The target is translation initiation factor 1 (eIF-1/SUI1) from Cyanophyceae.

Target sequence: MTKNRVVYREFGVPEEDDSDNNVVDLPPQQQNPRIQVTRRGKGGKTVTEVTGFQTTPENLAKLTKQLKNQCGTGGTSKEQAIEIQGDCSQKILQILLGLGYKAKISGK

Starting antibody Fv, numbered sequentially along each chain: VH: QITLKESGPTLVKPTQTLTLTCTFSGFSLDDDVFPVSWIRQPPGKALEWLASILFLDYKSYNPSLKSRLTVTKDTSKNQVVLTMTNMDPVDTATYYCARAEYTSYAYWGQGTLVTVSS VL: DIQMTQSPSSLSTSVGDRVTITCRASQDIDSLLAWYQQKPGKAPKLLIYDASRLQSGVASRFSGSGSGTDFTFTISSLQPEDVATYFCQQGESPLPTFGQGTKLEIK

The predicted pose of the binder on its target:
């Protein structure tokens, strides 16, 4: 797998010799993302930020694509968070709940 | 338009393994993100959720039945398959496949009655 | 498990009457509740989602309300075709659970 690392598999648990192999990839139903609308873009532009994911960058990117498509707007993902242009908090809540996440809107 | 159809045996004997197949039309399981679930209904009783294929192909099972259940997805055939081991007469029910739209099941198959009897 | 308890278990009333069915969740499910109609030999049909939202193609005489643990389903003016069993379903838990049903008949 990685250079000079011994990788063996204990029963039911993959094991890698990198400290980053502690990255968690939980099923949606074990994740509690939080949705917040903020005005931090250029010119005070509204964005909807979703934080608190516990997944891989690949799976986060797949989720970001779904949110962008269903909200009909732009967005990006980074470091267990997704940012969607505009105020899509209610729509994003419904999408995430339907995908199995335990999502909630913060500060409501 | 999305349709679902259950297929499999309608009569099984106690201790046998039940295998049911749900075939989807009107969408591809490769493209779908919302849960596809198996739900059963004993005659005259409440619906009982059995298993789901979730976003990113995670699987979820009813904890009281988990040791008996396996759900799999075959995207090349556009099918979801339920396997339930060690059938008993109390498992006699109509078995549905259903697809969620958000948190509610907007699409159901017609159901198939499975009778477990000697 | 989140248990869903419906009341009443059966109801017999007249065409044109207002029908009210209640559903109680064993814990807070916010607004994540659906109502279904099921006729004999048929699959359930989704009527109401998110406690109060009418599914597309469903008649406006059907409505829902509530949040938290207590929810109400209403048929404003009962029609003959509304004879069926009605179920609630919670969507808060990754383990969906259903009420035991309310059988609705016309006298």
């Amino acid at each position: 797998m990685t250079k000079n690392r011994v990788v063996y598999r204990e029963f039911g648990v993959p094991e890698e010799d990198d400290s980053d192999n502690n990255v968690v990839d939980l099923p949606p139903q074990q994740q509690n993302p939080r949705i917040q609308v903020t005005r931090r873009g250029k010119g005070g532009k509204t964005v909807t930020e979703v934080t608190g994911f516990q997944t891989t960058p690949e799976n986060l990117a797949k989720l970001t694509k779904q949110l962008k498509n269903q909200c009909g707007t732009g967005g990006t993902s980074k470091e267990q968070a997704i940012e969607i242009q505009g105020d899509c908090s209610q729509k994003i809540l419904q999408i995430l709940l339907g995908l199995g996440y335990k999502a909630k809107i913060s500060g409501k | 338009q999305i349709t679902l159809k259950e297929s499999g045996p309608t009569l099984v004997k106690p201790t046998q393994t039940l295998t049911l197949t749900c075939t989807f039309s009107g969408f591809s399981l490769d493209d779908d993100v919302f849960p596809v679930s198996w739900i059963r209904q004993p005659p005259g009783k409440a619906l009982e959720w059995l298993a789901s294929i979730l976003f990113l192909d995670y699987k979820s099972y009813n904890p009281s039945l988990k040791s008996r259940l396996t759900v799999t997805k075959d995207t090349s055939k556009n099918q979801v398959v339920l396997t339930m081991t060690n059938m008993d007469p109390v498992d006699t029910a109509t078995y549905y496949c259903a697809r969620a739209e958000y948190t509610s099941y907007a699409y159901w198959g017609q159901g198939t009655l499975v009778t477990v009897s000697s | 498990d989140i248990q869903m308890t419906q009341s009443p278990s059966s109801l017999s009333t007249s065409v044109g009457d207002r029908v009210t069915i209640t559903c109680r969740a064993s814990q807070d499910i916010d607004s994540l509740l659906a109502w279904y109609q099921q006729k004999p030999g048929k699959a359930p049909k989704l009527l109401i989602y998110d406690a109060s939202r009418l599914q597309s193609g469903v008649a406006s005489r059907f409505s829902g309300s509530g949040s938290g643990t207590d929810f109400t389903f209403t048929i404003s003016s009962l029609q003959p075709e509304d004879v069926a069993t009605y179920f609630c379903q919670q969507g808060e838990s990754p383990l969906p659970t259903f009420g035991q049903g309310t059988k609705l008949e016309i006298k």

Nothing here is measured in a lab: the structures and the effects of each change are all computed predictions.

## Variant 1

What happens when heavy Y102F removes a hydroxyl from CDR-H3?

Result: Predicted affinity decreases. The tyrosine rests against target Q94 and I95, whereas the variant cannot be placed reliably on the target. Since phenylalanine keeps the ring, the hydroxyl probably matters. The starting Fv remains the working design.

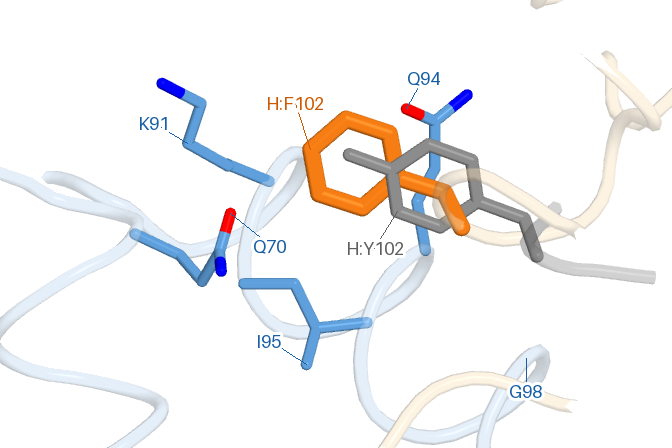
Heavy Y102F, with the old side chain in gray, the new one in orange and target Q70, K91, Q94, I95 and G98 in blue. Only one of the repeated predictions is pictured each time, with dashes for its possible hydrogen bonds; the text follows the consensus of the predictions, so the two can differ.

## Variant 2

How does the design respond to heavy P35G in CDR-H1?

Result: This variant is expected to be a weaker binder. Proline lies against target G98, and with glycine the binding arrangement becomes uncertain. Losing the ring may both remove that contact and loosen the loop.

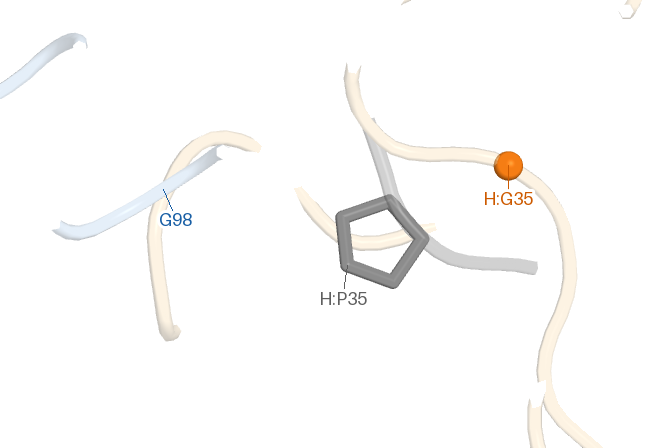
Heavy P35G near target G98, with the variant overlaid on the earlier design's pose.

## Variant 3

What does heavy F34V, one residue earlier in the loop, do?

Result: It lowers predicted affinity. Phenylalanine covers target G98 and L99 at the end of a helix. Valine may be too short to do the same, though no dependable structure emerges to confirm this.

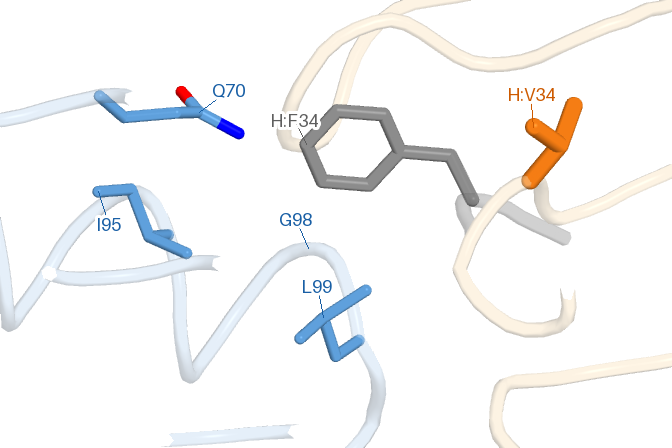
Heavy F34V with target Q70, I95, G98 and L99.

## Variant 4

What if heavy F55L trades an aromatic ring in CDR-H2 for a branched side chain?

Result: A weaker binder is expected. The ring nestles among target K62, L63, L99 and Y101, a largely hydrophobic patch. The variant's placement is unclear, but the smaller leucine plausibly fills this patch less well.

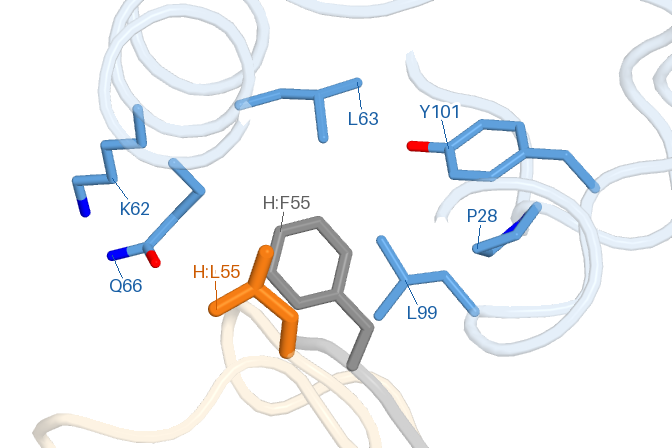
Heavy F55L among target P28, K62, L63, Q66, L99 and Y101.

## Variant 5

How does the neighbouring substitution, heavy L56M, fare?

Result: Predicted affinity falls. Leucine touches target N59, while methionine yields no trustworthy model of the complex. Both are hydrophobic, so leucine's shape or lower flexibility may be what counts.

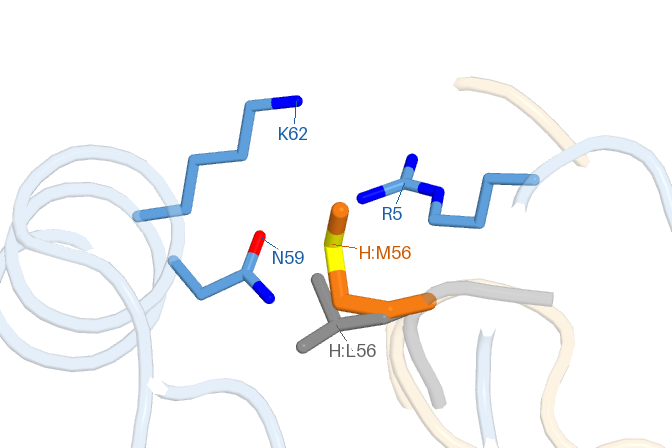
Heavy L56M with target R5, N59 and K62.

## Variant 6

What follows when light S93P puts a proline into CDR-L3?

Result: Predicted affinity increases greatly. Serine has no consistent contact with the target, but proline meets target L97, G100 and Y101, and heavy F55 gains contact with target Q66. The ring probably adds nonpolar surface while stiffening the loop. Light S93P joins the working design.

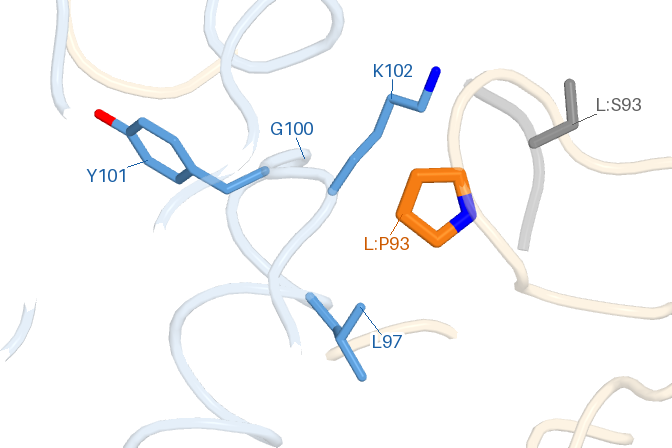
Light S93P beside target L97, G100, Y101 and K102.

## Variant 7

On this new background, what is the effect of heavy P35L?

Result: The variant is expected to be a much weaker binder. Leucine, like proline in the working design, only grazes target G98, and heavy F34 loses contact with target G98 and L99. With both glycine and leucine disfavored, proline's contribution may lie in shaping CDR-H1.

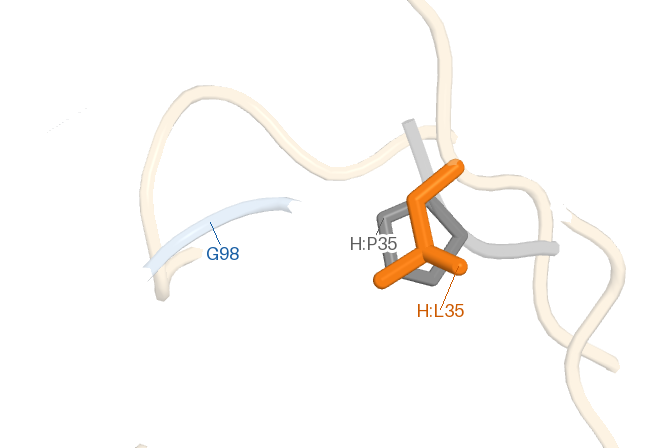
Heavy P35L next to target G98.

## Variant 8

What comes of heavy S60Q, a longer polar side chain in CDR-H2?

Result: Predicted affinity is about the same. Glutamine preserves serine's hydrogen bond to target Q29 and also leans against that residue. Elsewhere, heavy F34 parts from target G98 and L99, and heavy Y58 from target L26. These shifts may cancel or simply matter little. The working design keeps serine.

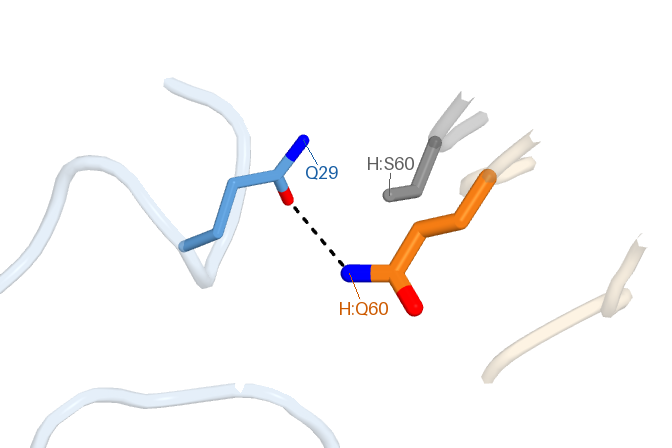
Heavy S60Q with target Q29.

## Variant 9

What if heavy L56V shortens this CDR-H2 side chain?

Result: Predicted affinity decreases sharply. In the working design, leucine reaches target N59 and K62, while valine reaches only N59. The heavy F34 contacts with target G98 and L99 also disappear. Taken with the methionine variant, this suggests that the site needs both leucine's length and its branching.

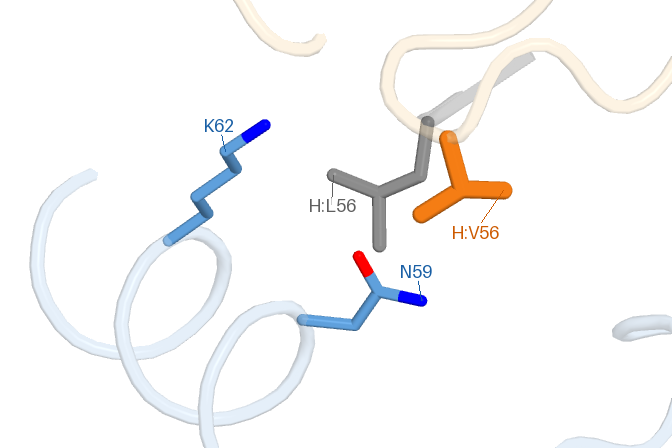
Heavy L56V beside target N59 and K62.

## Variant 10

How does heavy F34P in CDR-H1 affect the design?

Result: A far weaker binder is expected. Phenylalanine sits against target G98 and L99, whereas proline makes no lasting target contact. Like valine, it lacks the large aromatic side chain, and it may also distort the loop.

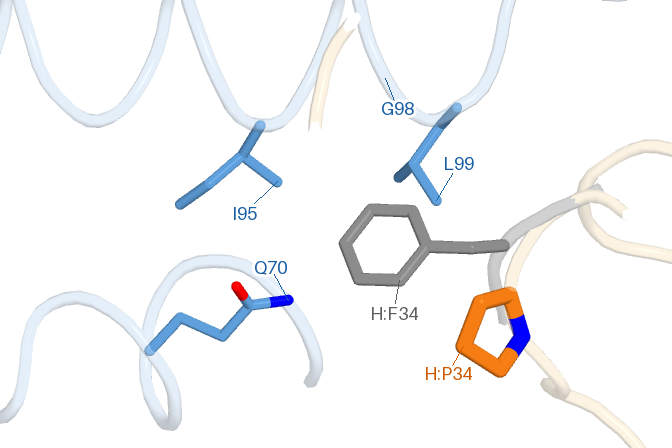
Heavy F34P with target Q70, I95, G98 and L99.

## Variant 11

What happens when heavy K59Y replaces a positive charge in CDR-H2 with an aromatic ring?

Result: Predicted affinity is essentially unchanged. Either residue merely brushes target Q29, so this side chain seems to contribute little to the interface. Lysine stays.

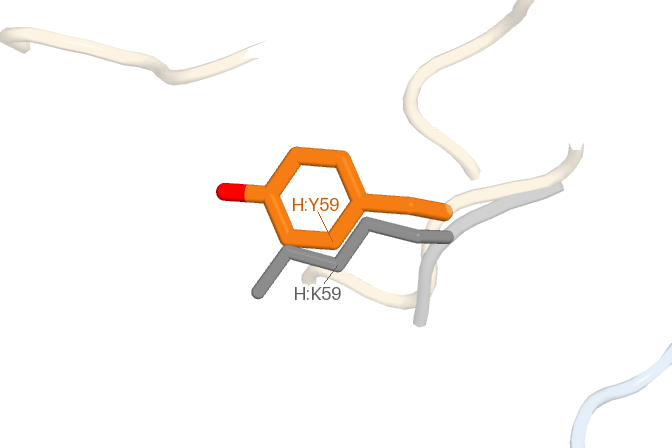
Heavy K59Y, with no target residue near enough to be shown.

## Variant 12

What does light L32F do in CDR-L1?

Result: This variant is expected to be a stronger binder. Leucine contacts target L97, and phenylalanine extends that contact to target L93, one helical turn away. Broader hydrophobic coverage likely outweighs the loss of contact between heavy Y58 and target L26. The working design now carries light L32F/S93P.

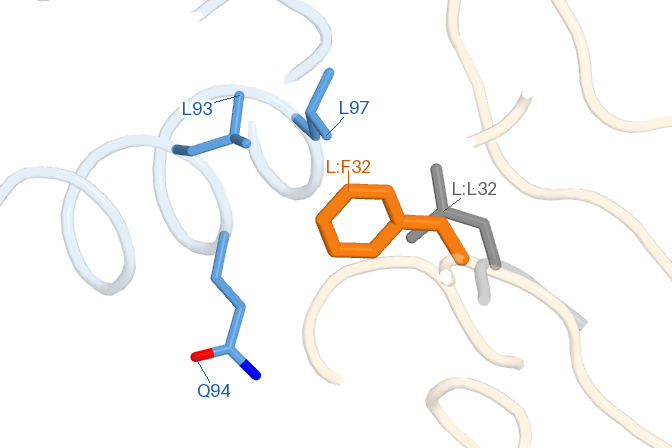
Light L32F alongside target L93, Q94 and L97.

## Variant 13

What if heavy Y102R brings a positive charge into CDR-H3?

Result: There is a large decrease in predicted affinity. In the working design, tyrosine hydrogen-bonds to target Q70 and K91 and lies against Q94 and I95. Arginine touches and hydrogen-bonds to target Q94, but gives up the other interactions and puts its charge near target K91, which probably repels it. Heavy F55 gains target K62, while heavy F34 loses target G98 and L99, and light P93 loses target Y101.

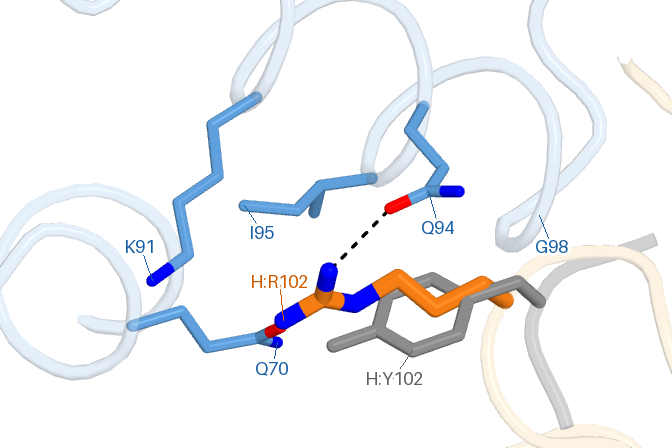
Heavy Y102R among target Q70, K91, Q94, I95 and G98.

## Variant 14

How does heavy S60L, a nonpolar replacement in CDR-H2, turn out?

Result: Predicted affinity drops steeply. Leucine touches target Q29 but cannot replace serine's hydrogen bond, and the backbone hydrogen bond between heavy K59 and target Q29 goes too. Heavy F34 leaves target G98 and L99, although heavy P35 gains target G98 and heavy F55 gains target K62. Because glutamine keeps the bond and is tolerated, lost hydrogen bonding is the likeliest cause.

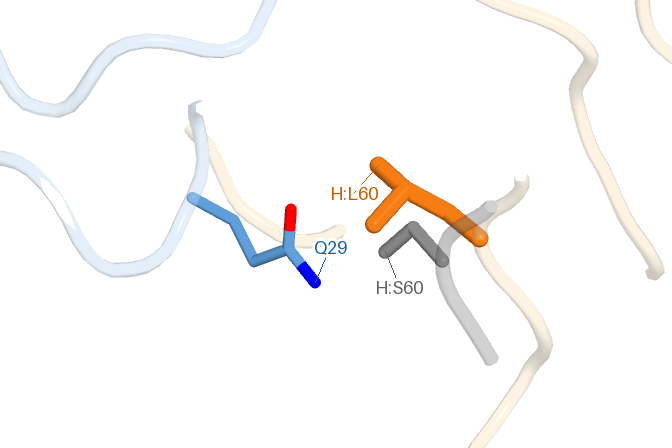
Heavy S60L next to target Q29.

## Variant 15

What is the effect of heavy L54D, which places an acidic residue in CDR-H2?

Result: Predicted affinity increases. Leucine contacts target P28, whereas aspartate lies against target L99. CDR-H1 contacts also shift: heavy V33 trades target L99 for Q70 and I95, heavy P35 settles against target G98, and heavy F34 leaves target G98 and L99. This rearrangement may help, but the contacts do not explain why a charge suits the site. Heavy L54D is kept.

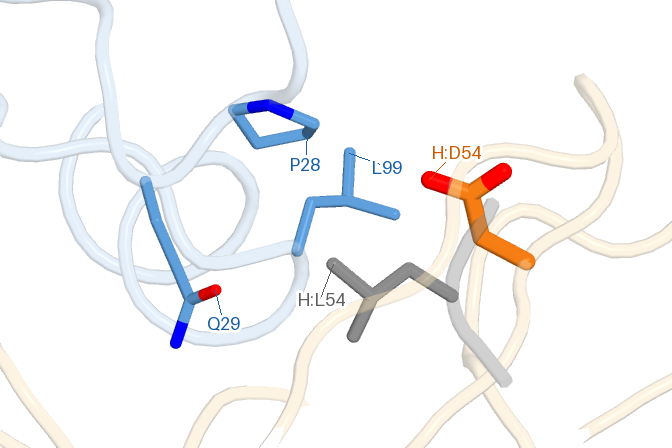
Heavy L54D with target P28, Q29 and L99.

## The final design

The best design combines heavy L54D with light L32F/S93P. Its interface is modelled with confidence, and it is expected to be a much stronger binder than the starting Fv.

Final sequence: VH: QITLKESGPTLVKPTQTLTLTCTFSGFSLDDDVFPVSWIRQPPGKALEWLASIDFLDYKSYNPSLKSRLTVTKDTSKNQVVLTMTNMDPVDTATYYCARAEYTSYAYWGQGTLVTVSS VL: DIQMTQSPSSLSTSVGDRVTITCRASQDIDSFLAWYQQKPGKAPKLLIYDASRLQSGVASRFSGSGSGTDFTFTISSLQPEDVATYFCQQGEPPLPTFGQGTKLEIK

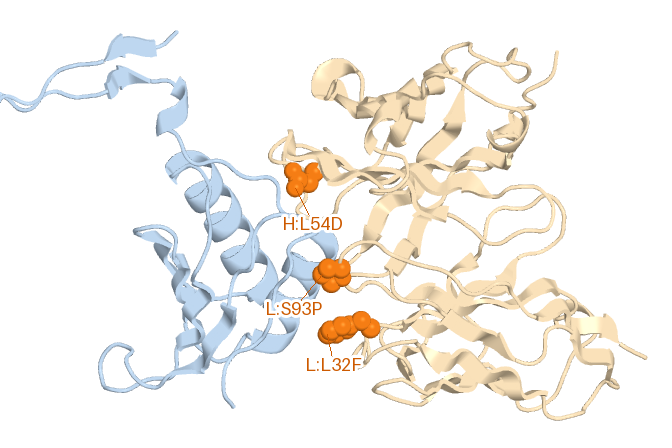
The final complex, with the target in pale blue, the binder in pale orange and side chains that differ from the start as orange spheres.

## What does this target want from a binder?

The predictions favor rings against the target helix running through L93, L97 and L99: phenylalanine at light 32, proline at light 93 and heavy 35, and tyrosine, with its hydroxyl, at heavy 102. Phenylalanine is also preferred to valine or proline at heavy 34, although its direct contacts are absent from the final model.

In CDR-H2, they favor aspartate over leucine at heavy 54, phenylalanine at heavy 55 against target K62, L63, Q66 and L99, and leucine at heavy 56 against target N59 and K62. Heavy 60 does best with a polar side chain beside target Q29. Heavy Y58, though never varied, hydrogen-bonds to target D25, T55 and N59 in the final model.

The predictions disfavor a positive charge near target K91, a nonpolar residue at heavy 60, and smaller or more flexible side chains at heavy 55 and 56.